# A nanobody against a Lactococcus DUF771 protein

The surface this nanobody covers is made mostly of loops, with the edge of a helix alongside. It combines aromatic and aliphatic side chains with exposed backbone and several charged residues. It belongs to a DUF771 domain-containing protein from Lactococcus, and the sequence shown may be just one domain of that protein.

Target sequence: MVQNINVNLAIPIPDDMIVIKKTEFEELKQNEIKGQWVGMPDFVKHTGRSDVWLKAHVLNNINLRDRLDIENGGWVFYPRKGDKWLFKLSGLKDFVENEFSNYVGGSK

Starting nanobody (VHH): QVQLQESGGGLVQAGGSLRLSCAASGITSRIDLLAWYRQTPGKQRERIAIITANRRAQYVDSVKGRFTISRDDAKNTMYLQMNSLIPEDTAVYYCNLYEDGPIGNRQFWGRGTQVTVSS

This is the structural model for those sequences.
Amino acid sequence: MVQNINVNLAIPIPDDMIVIKKTEFEELKQNEIKGQWVGMPDFVKHTGRSDVWLKAHVLNNINLRDRLDIENGGWVFYPRKGDKWLFKLSGLKDFVENEFSNYVGGSK
Amino acid sequence: QVQLQESGGGLVQAGGSLRLSCAASGITSRIDLLAWYRQTPGKQRERIAIITANRRAQYVDSVKGRFTISRDDAKNTMYLQMNSLIPEDTAVYYCNLYEDGPIGNRQFWGRGTQVTVSS
């Protein structure tokens, strides 16, 4: 929560700065996330669960795997020999915010 | 209708280098993933390199350290720099593109370019 103090003053904007709406700033941040791909350490970081747990309960979950696979329009690049896991950051964040709690009992 | 065209293949002696290009046309959305595959007769098509929109690249062990994948999104073009070539690298090389479109990801393939490495 932000407290407001009413102040009447003029603040010059430096040449290397701009003033934008908070909603526009959040939109620009979301557009920056588009096209970003991250690895397993980032998935662990966003969920607080180990890579072993995430593989067993999310990535290789029979009810999820087909939908998550990028070959079917999802956000997970399932590795083959020599590959590392890759996750589209936008899909990962959306999953963590809107679905992940359903797989850990909904407490978070 | 996205179309992919590979170029830069050919005959090269072992130890030599080639640079493959893959030009994409008909792109209407953001190019997401780009990959190079190769196929030898009688074997399944093998992904050898992949590069993400944020320039993260990974390679299979057989080409790691010798091949470099790159992308130029301004030209909608992907490259594969192939150094220290060996006869086992002889194959048809295909480019693969995932486009992040309004109704989900769409996958596209090139027609392939032959690379032949002589001993």

Residues are numbered sequentially along each chain, not by an antibody scheme. All structures and outcomes here are computed predictions, and none has been checked by experiment. Each round makes substitutions in the baseline, meaning the best design so far, and is compared with it.

## CDR1 and CDR2 around the target's Lys34 and Trp37

Round 1 tries L33A in CDR1. The variant is one to drop, as it is predicted to bind the target far worse. The binder's Leu33 rests against the target's Trp37, and with alanine there the model cannot place the nanobody with confidence. A lone methyl group is probably too small to support the tryptophan ring.

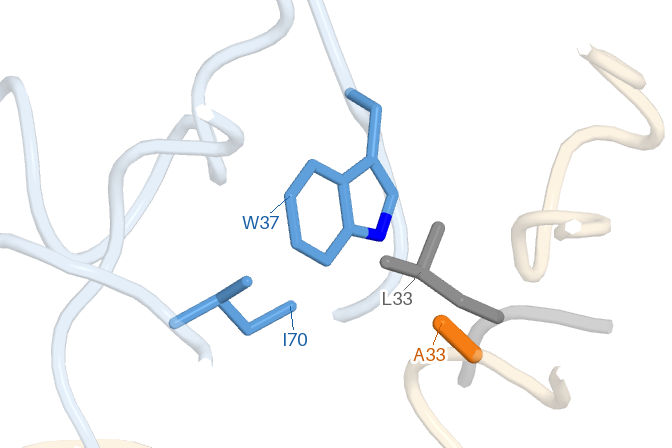
L33A near the target's Trp37 and Ile70, with the old side chain gray, the new one orange and target residues blue. Throughout, dashed lines are the polar contacts of just the one model drawn; some don't hold up in repeat predictions, and the text doesn't count them.

Round 2 makes R30I, also in CDR1. Per the model, it probably boosts affinity for the target. Both arginine and isoleucine lie against the target's Lys34, so the contact partner is unchanged. A plausible explanation is that isoleucine can meet the lysine's hydrocarbon stem without bringing a positive charge close to it. R30I joins the baseline.

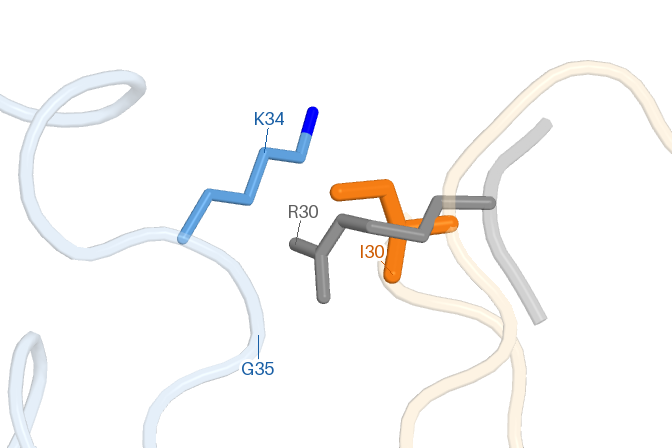
R30I beside the target's Lys34 and Gly35.

Round 3 puts T52V into CDR2, and predicted affinity falls sharply. The binder's Thr52 touches the target's Trp37 and Leu86, while valine keeps only Trp37. The binder's Asp32 also switches from its side chain to its backbone to hydrogen bond with that tryptophan. Valine is nearly the shape of threonine, which suggests that the hydroxyl matters, though the contacts reveal no partner for it. Thr52 stays.

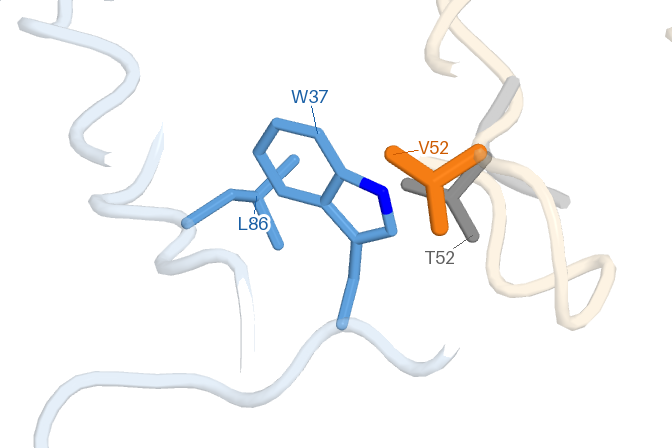
T52V with the target's Trp37 and Leu86.

Round 4 pairs I30Y with G104L in CDR3. As a variant of the baseline, this is a weaker binder in the model. Tyrosine keeps the contact with the target's Lys34 and adds one with Gly35, including a hydrogen bond to its backbone. Leucine presses against the target's Gly73, which the binder's glycine only grazed. The added contacts do not explain the loss, and neither substitution can be singled out. Both are discarded.

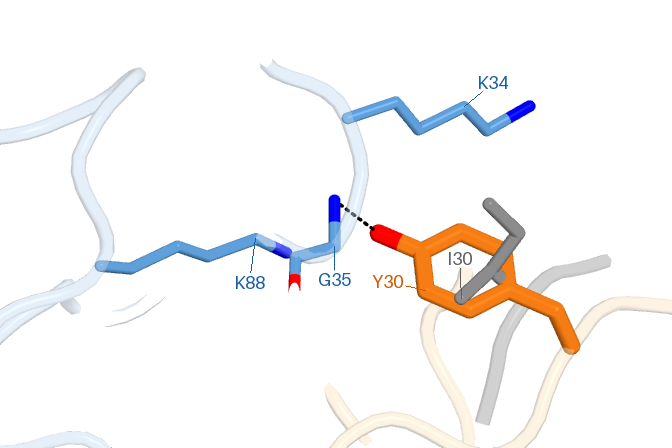
I30Y with the target's Lys34, Gly35 and Lys88.

Round 5 tests R56I in CDR2. The variant brings no predicted gain or loss. The binder's Arg56 lies against the target's Val38, whereas isoleucine settles against Trp37 and Leu86. One hydrophobic contact seems to be traded for another of similar worth, and the baseline keeps arginine.

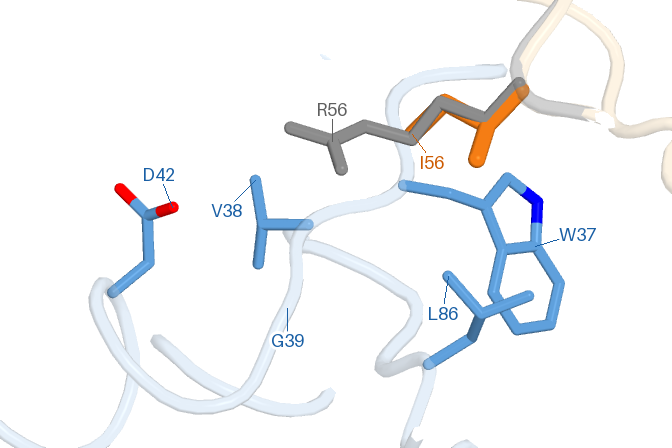
R56I among the target's Trp37, Val38, Gly39, Asp42 and Leu86.

Round 6 returns to CDR1 with L33S. Per the model, it probably lowers affinity a great deal. Leucine's contact with the target's Trp37 is given up, and as with alanine, no reliable bound arrangement emerges. Serine is both small and polar, so it likely makes a poor partner for the ring. Leu33 stays.

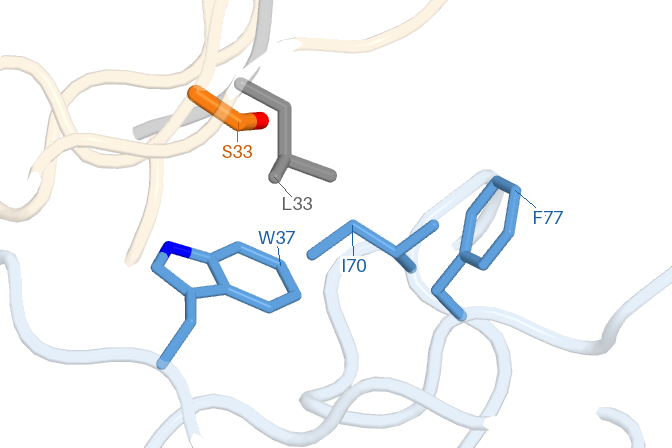
L33S with the target's Trp37, Ile70 and Phe77.

## CDR3 and the surface around the target's Gly73 and Lys88

Round 7 puts P102G into CDR3, and predicted affinity rises. The binder's Pro102 has no lasting contact with the target, but glycine forms backbone hydrogen bonds to the target's Lys88 and Ser90. Its neighbours engage too: the binder's Ile103 meets the target's Asp94, the backbone of Gly104 bonds to the target's Lys88, and Asn105 bonds to the backbone of the target's Gly74. Proline restricts the main chain and lacks an amide hydrogen, so replacing it probably lets the loop lie down on this surface. P102G is carried forward.

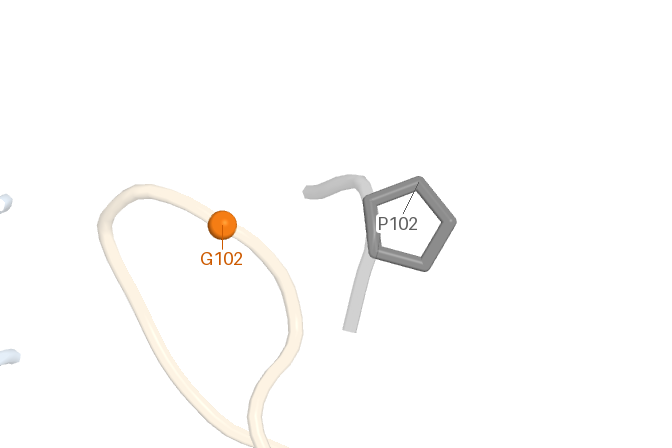
P102G, with the old binder laid onto the new pose and no target residue close enough to draw.

Round 8 makes G104A in the same loop. This variant of the baseline is predicted to be a weaker binder. The binder's Gly104 has a backbone hydrogen bond to the target's Lys88, while alanine loses it and only brushes the target's Gly73. The binder's Gly102 also loses its bond to the target's Ser90, although Asn105 gains one to Lys88. Even a methyl group seems to disturb the loop's fit, a reading consistent with the leucine in round 4. Gly104 stays.

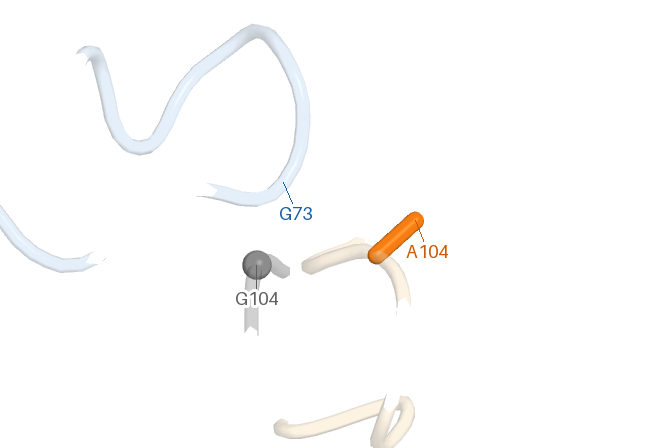
G104A near the target's Gly73, with the old binder laid onto the new pose.

Round 9 combines R56I with N105S. The variant is a keeper, predicted to bind the target better. In this baseline the binder's Arg56 bonds to the backbone of the target's Trp37 and touches Val38 and Leu86, whereas isoleucine lies against Trp37 and Leu86. Serine keeps asparagine's contact with the target's Ile70 but gives up the hydrogen bonds to the Gly73 and Gly74 backbone. The binder's Gln58 also loses touch with the target's Asp83.

These mostly lost contacts do not explain the gain. R56I alone was neutral on an earlier baseline and N105S is never tested alone, so the credit belongs to the pair. Both enter the baseline.

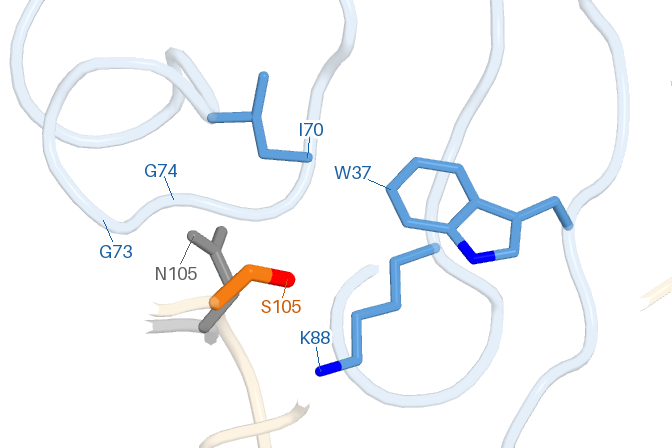
N105S with the target's Trp37, Ile70, Gly73, Gly74 and Lys88.

## The target's Gly35, Trp37 and Ile70

Round 10 tries I30T with T52V. Per the model, the pair probably lowers affinity severely. Threonine at position 30 only skims the target's Lys34 and Gly35, where isoleucine sat against Lys34. Valine at 52 still meets the target's Trp37, but the binder's Ile56 loses that contact. T52V alone caused a large predicted loss in round 3 and may account for this one, leaving the effect of I30T unknown. Neither is kept.

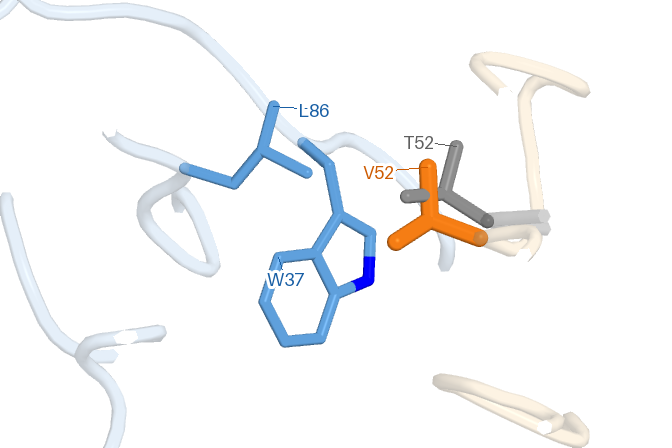
T52V beside the target's Trp37 and Leu86.

Round 11 puts Y98F into CDR3, and predicted affinity holds. Both rings lie against the target's Ile70, and phenylalanine also touches Glu71. The tyrosine hydroxyl appears dispensable, but with nothing gained the baseline keeps Tyr98.

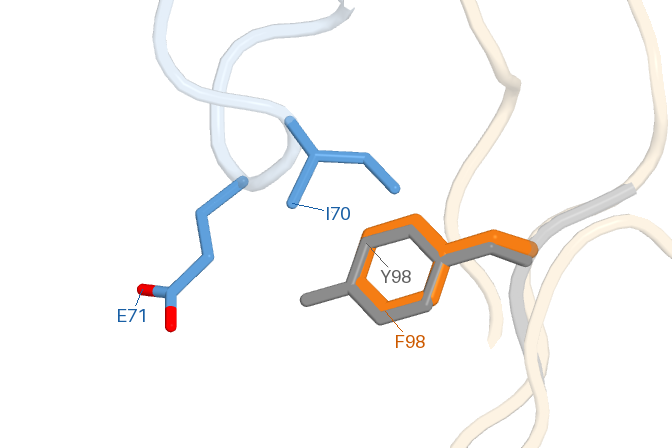
Y98F with the target's Ile70 and Glu71.

Round 12 combines A53S in CDR2 with Y98F. In the model, this variant binds about as well as the baseline. Serine retains alanine's contact with the target's Gly35 and adds a hydrogen bond to its backbone, and the binder's Ile30 now touches that glycine too. Phenylalanine again adds the target's Glu71 to the Ile70 contact. The extra contacts bring no evident benefit, and the pair is not adopted.

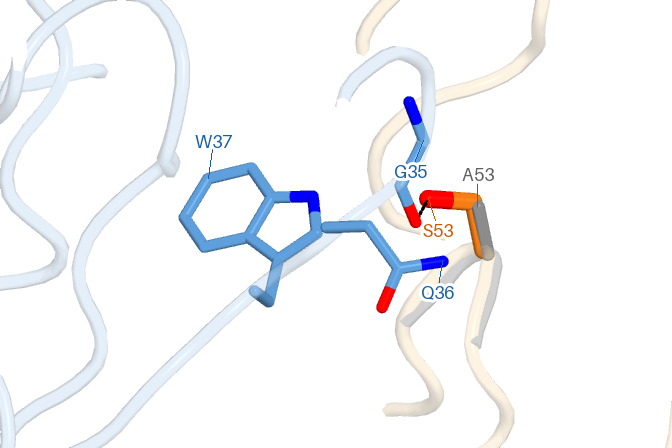
A53S with the target's Gly35, Gln36 and Trp37.

Round 13 tests L33V. The variant shows no gain and no loss in predicted binding. Valine meets the target's Trp37 as leucine does. Elsewhere, the binder's Asp32 loses its backbone hydrogen bond to Trp37, and Gln58 regains contact with the target's Asp83. Taken with alanine and serine, this suggests that position 33 needs a branched hydrophobic side chain, with some latitude in length. Leucine remains.

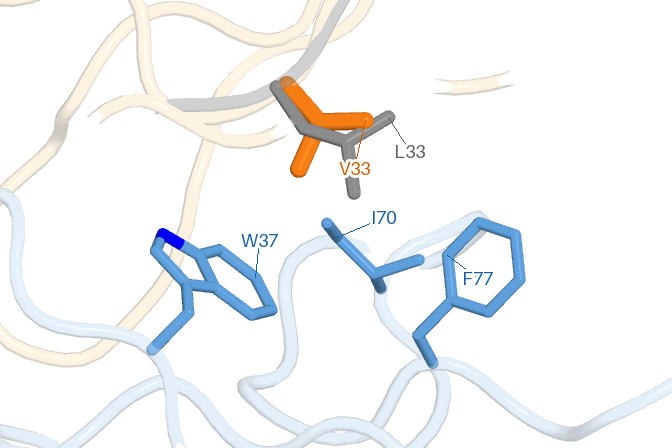
L33V with the target's Trp37, Ile70 and Phe77.

## The rim of the interface

Round 14 makes A53S alone. Per the model, it probably does not alter affinity. Serine again adds a hydrogen bond to the backbone of the target's Gly35, which alanine simply touches, and the binder's Ile30 again reaches Gly35. The new bond may only replace one that these groups would otherwise make with water. Ala53 stays.

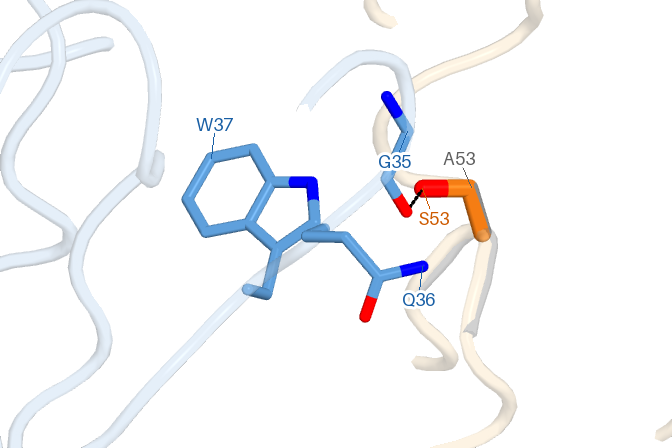
A53S next to the target's Gly35, Gln36 and Trp37.

Round 15 puts S29N and A53S into the binder together, and computed affinity holds steady. Neither serine nor asparagine at CDR1 position 29 makes a persistent contact with the target. Ser53 repeats its hydrogen bond to the target's Gly35, with the binder's Ile30 touching the same residue. The baseline is unchanged.

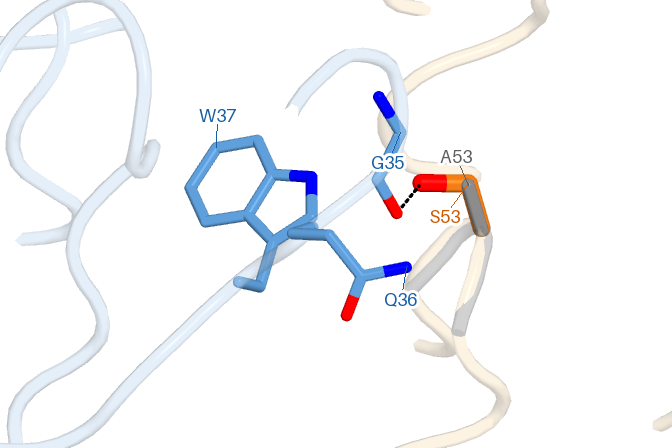
A53S with the target's Gly35, Gln36 and Trp37 around it.

Round 16 tries S29N by itself. This variant is expected to bind about as effectively as the baseline. The position stays out of steady contact with either side chain, which likely explains why swapping one small polar residue for another matters so little. Ser29 is retained.

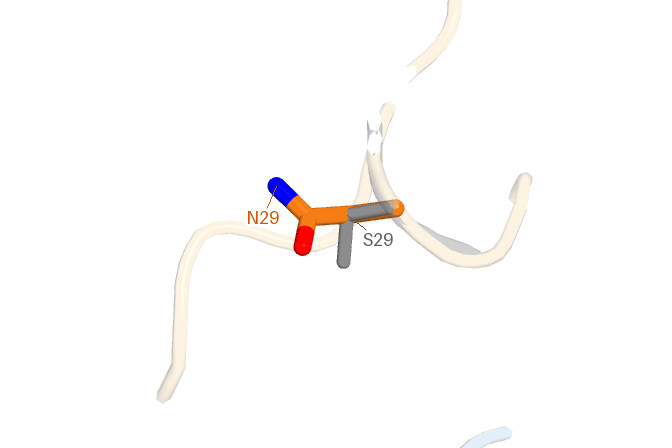
S29N, with no target residue close enough to draw.

Round 17 tests Q58V in CDR2. The variant is dropped, with binding predicted to be worse. The binder's Gln58 lies against the target's Lys84 and hydrogen bonds to its backbone. Valine touches the target's Asp83 and Lys84 but has no polar group to make that bond, which is the likely cause of the loss.

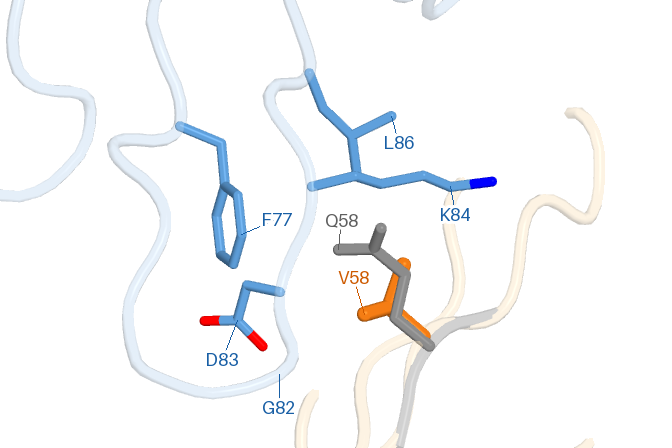
Q58V with the target's Phe77, Gly82, Asp83, Lys84 and Leu86.

Round 18 pairs A57K in CDR2 with I103P in CDR3. Per the model, the pair probably leaves affinity unchanged. Position 57 has no steady target contact as either alanine or lysine. Proline exchanges isoleucine's contact with the target's Asp94 for glancing ones with Gly74, Trp75, Lys88, Ser90, Gly91 and Asp94. The binder's Ser105 gains a backbone-to-backbone hydrogen bond with the target's Gly73. These changes may offset one another, and neither substitution is kept.

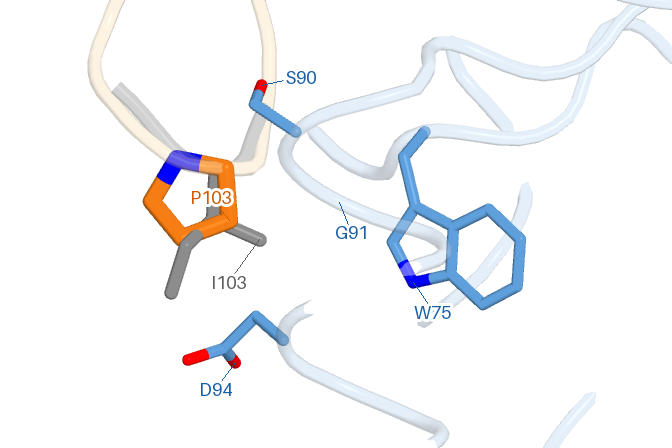
I103P with the target's Trp75, Ser90, Gly91 and Asp94.

## The whole interface

The best design is the baseline set in round 9, carrying R30I, R56I, P102G and N105S. It is predicted to bind far better than the starting nanobody, and its interface is modelled with confidence.

Final nanobody: QVQLQESGGGLVQAGGSLRLSCAASGITSIIDLLAWYRQTPGKQRERIAIITANRIAQYVDSVKGRFTISRDDAKNTMYLQMNSLIPEDTAVYYCNLYEDGGIGSRQFWGRGTQVTVSS

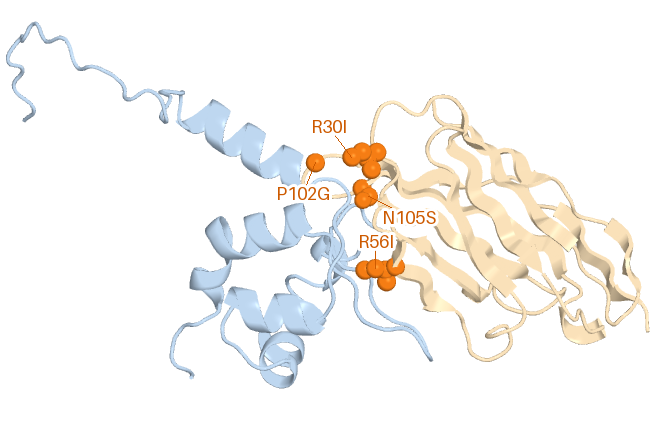
The final complex, with the target pale blue, the binder pale orange and side chains that differ from the start as orange spheres.

The predictions favor a binder that closely surrounds the target's Trp37. That means leucine or valine at binder position 33 and threonine at 52, with isoleucine fitting at 56. Beside the target's Lys34, they prefer isoleucine to arginine at binder position 30. In CDR3 they favor glycine at 102 and 104, where the backbone bonds to the target around Lys88 and Ser90, and serine at 105 when paired with Ile56. At binder position 58 they prefer glutamine, which can reach the backbone of the target's Lys84.

Several contacts are modelled but never tested by substitution. The binder's Asp32 and Asp100 form salt bridges with the target's Lys88, and Asp100 also pairs with Lys34. The binder's Asn54 bonds to the backbone of the target's Gly35 and Trp37. The binder's Ile50 and framework Arg47 cover the target's Phe77, and Arg47 pairs with Glu71 and Asp83 despite lying near the like-charged Arg80.

Binder positions 29, 53, 57, 98 and 103 appear to tolerate the substitutions tried, with no predicted gain. The predictions argue against alanine or serine at 33, valine at 52 or 58, proline at 102, and adding a side chain at 104.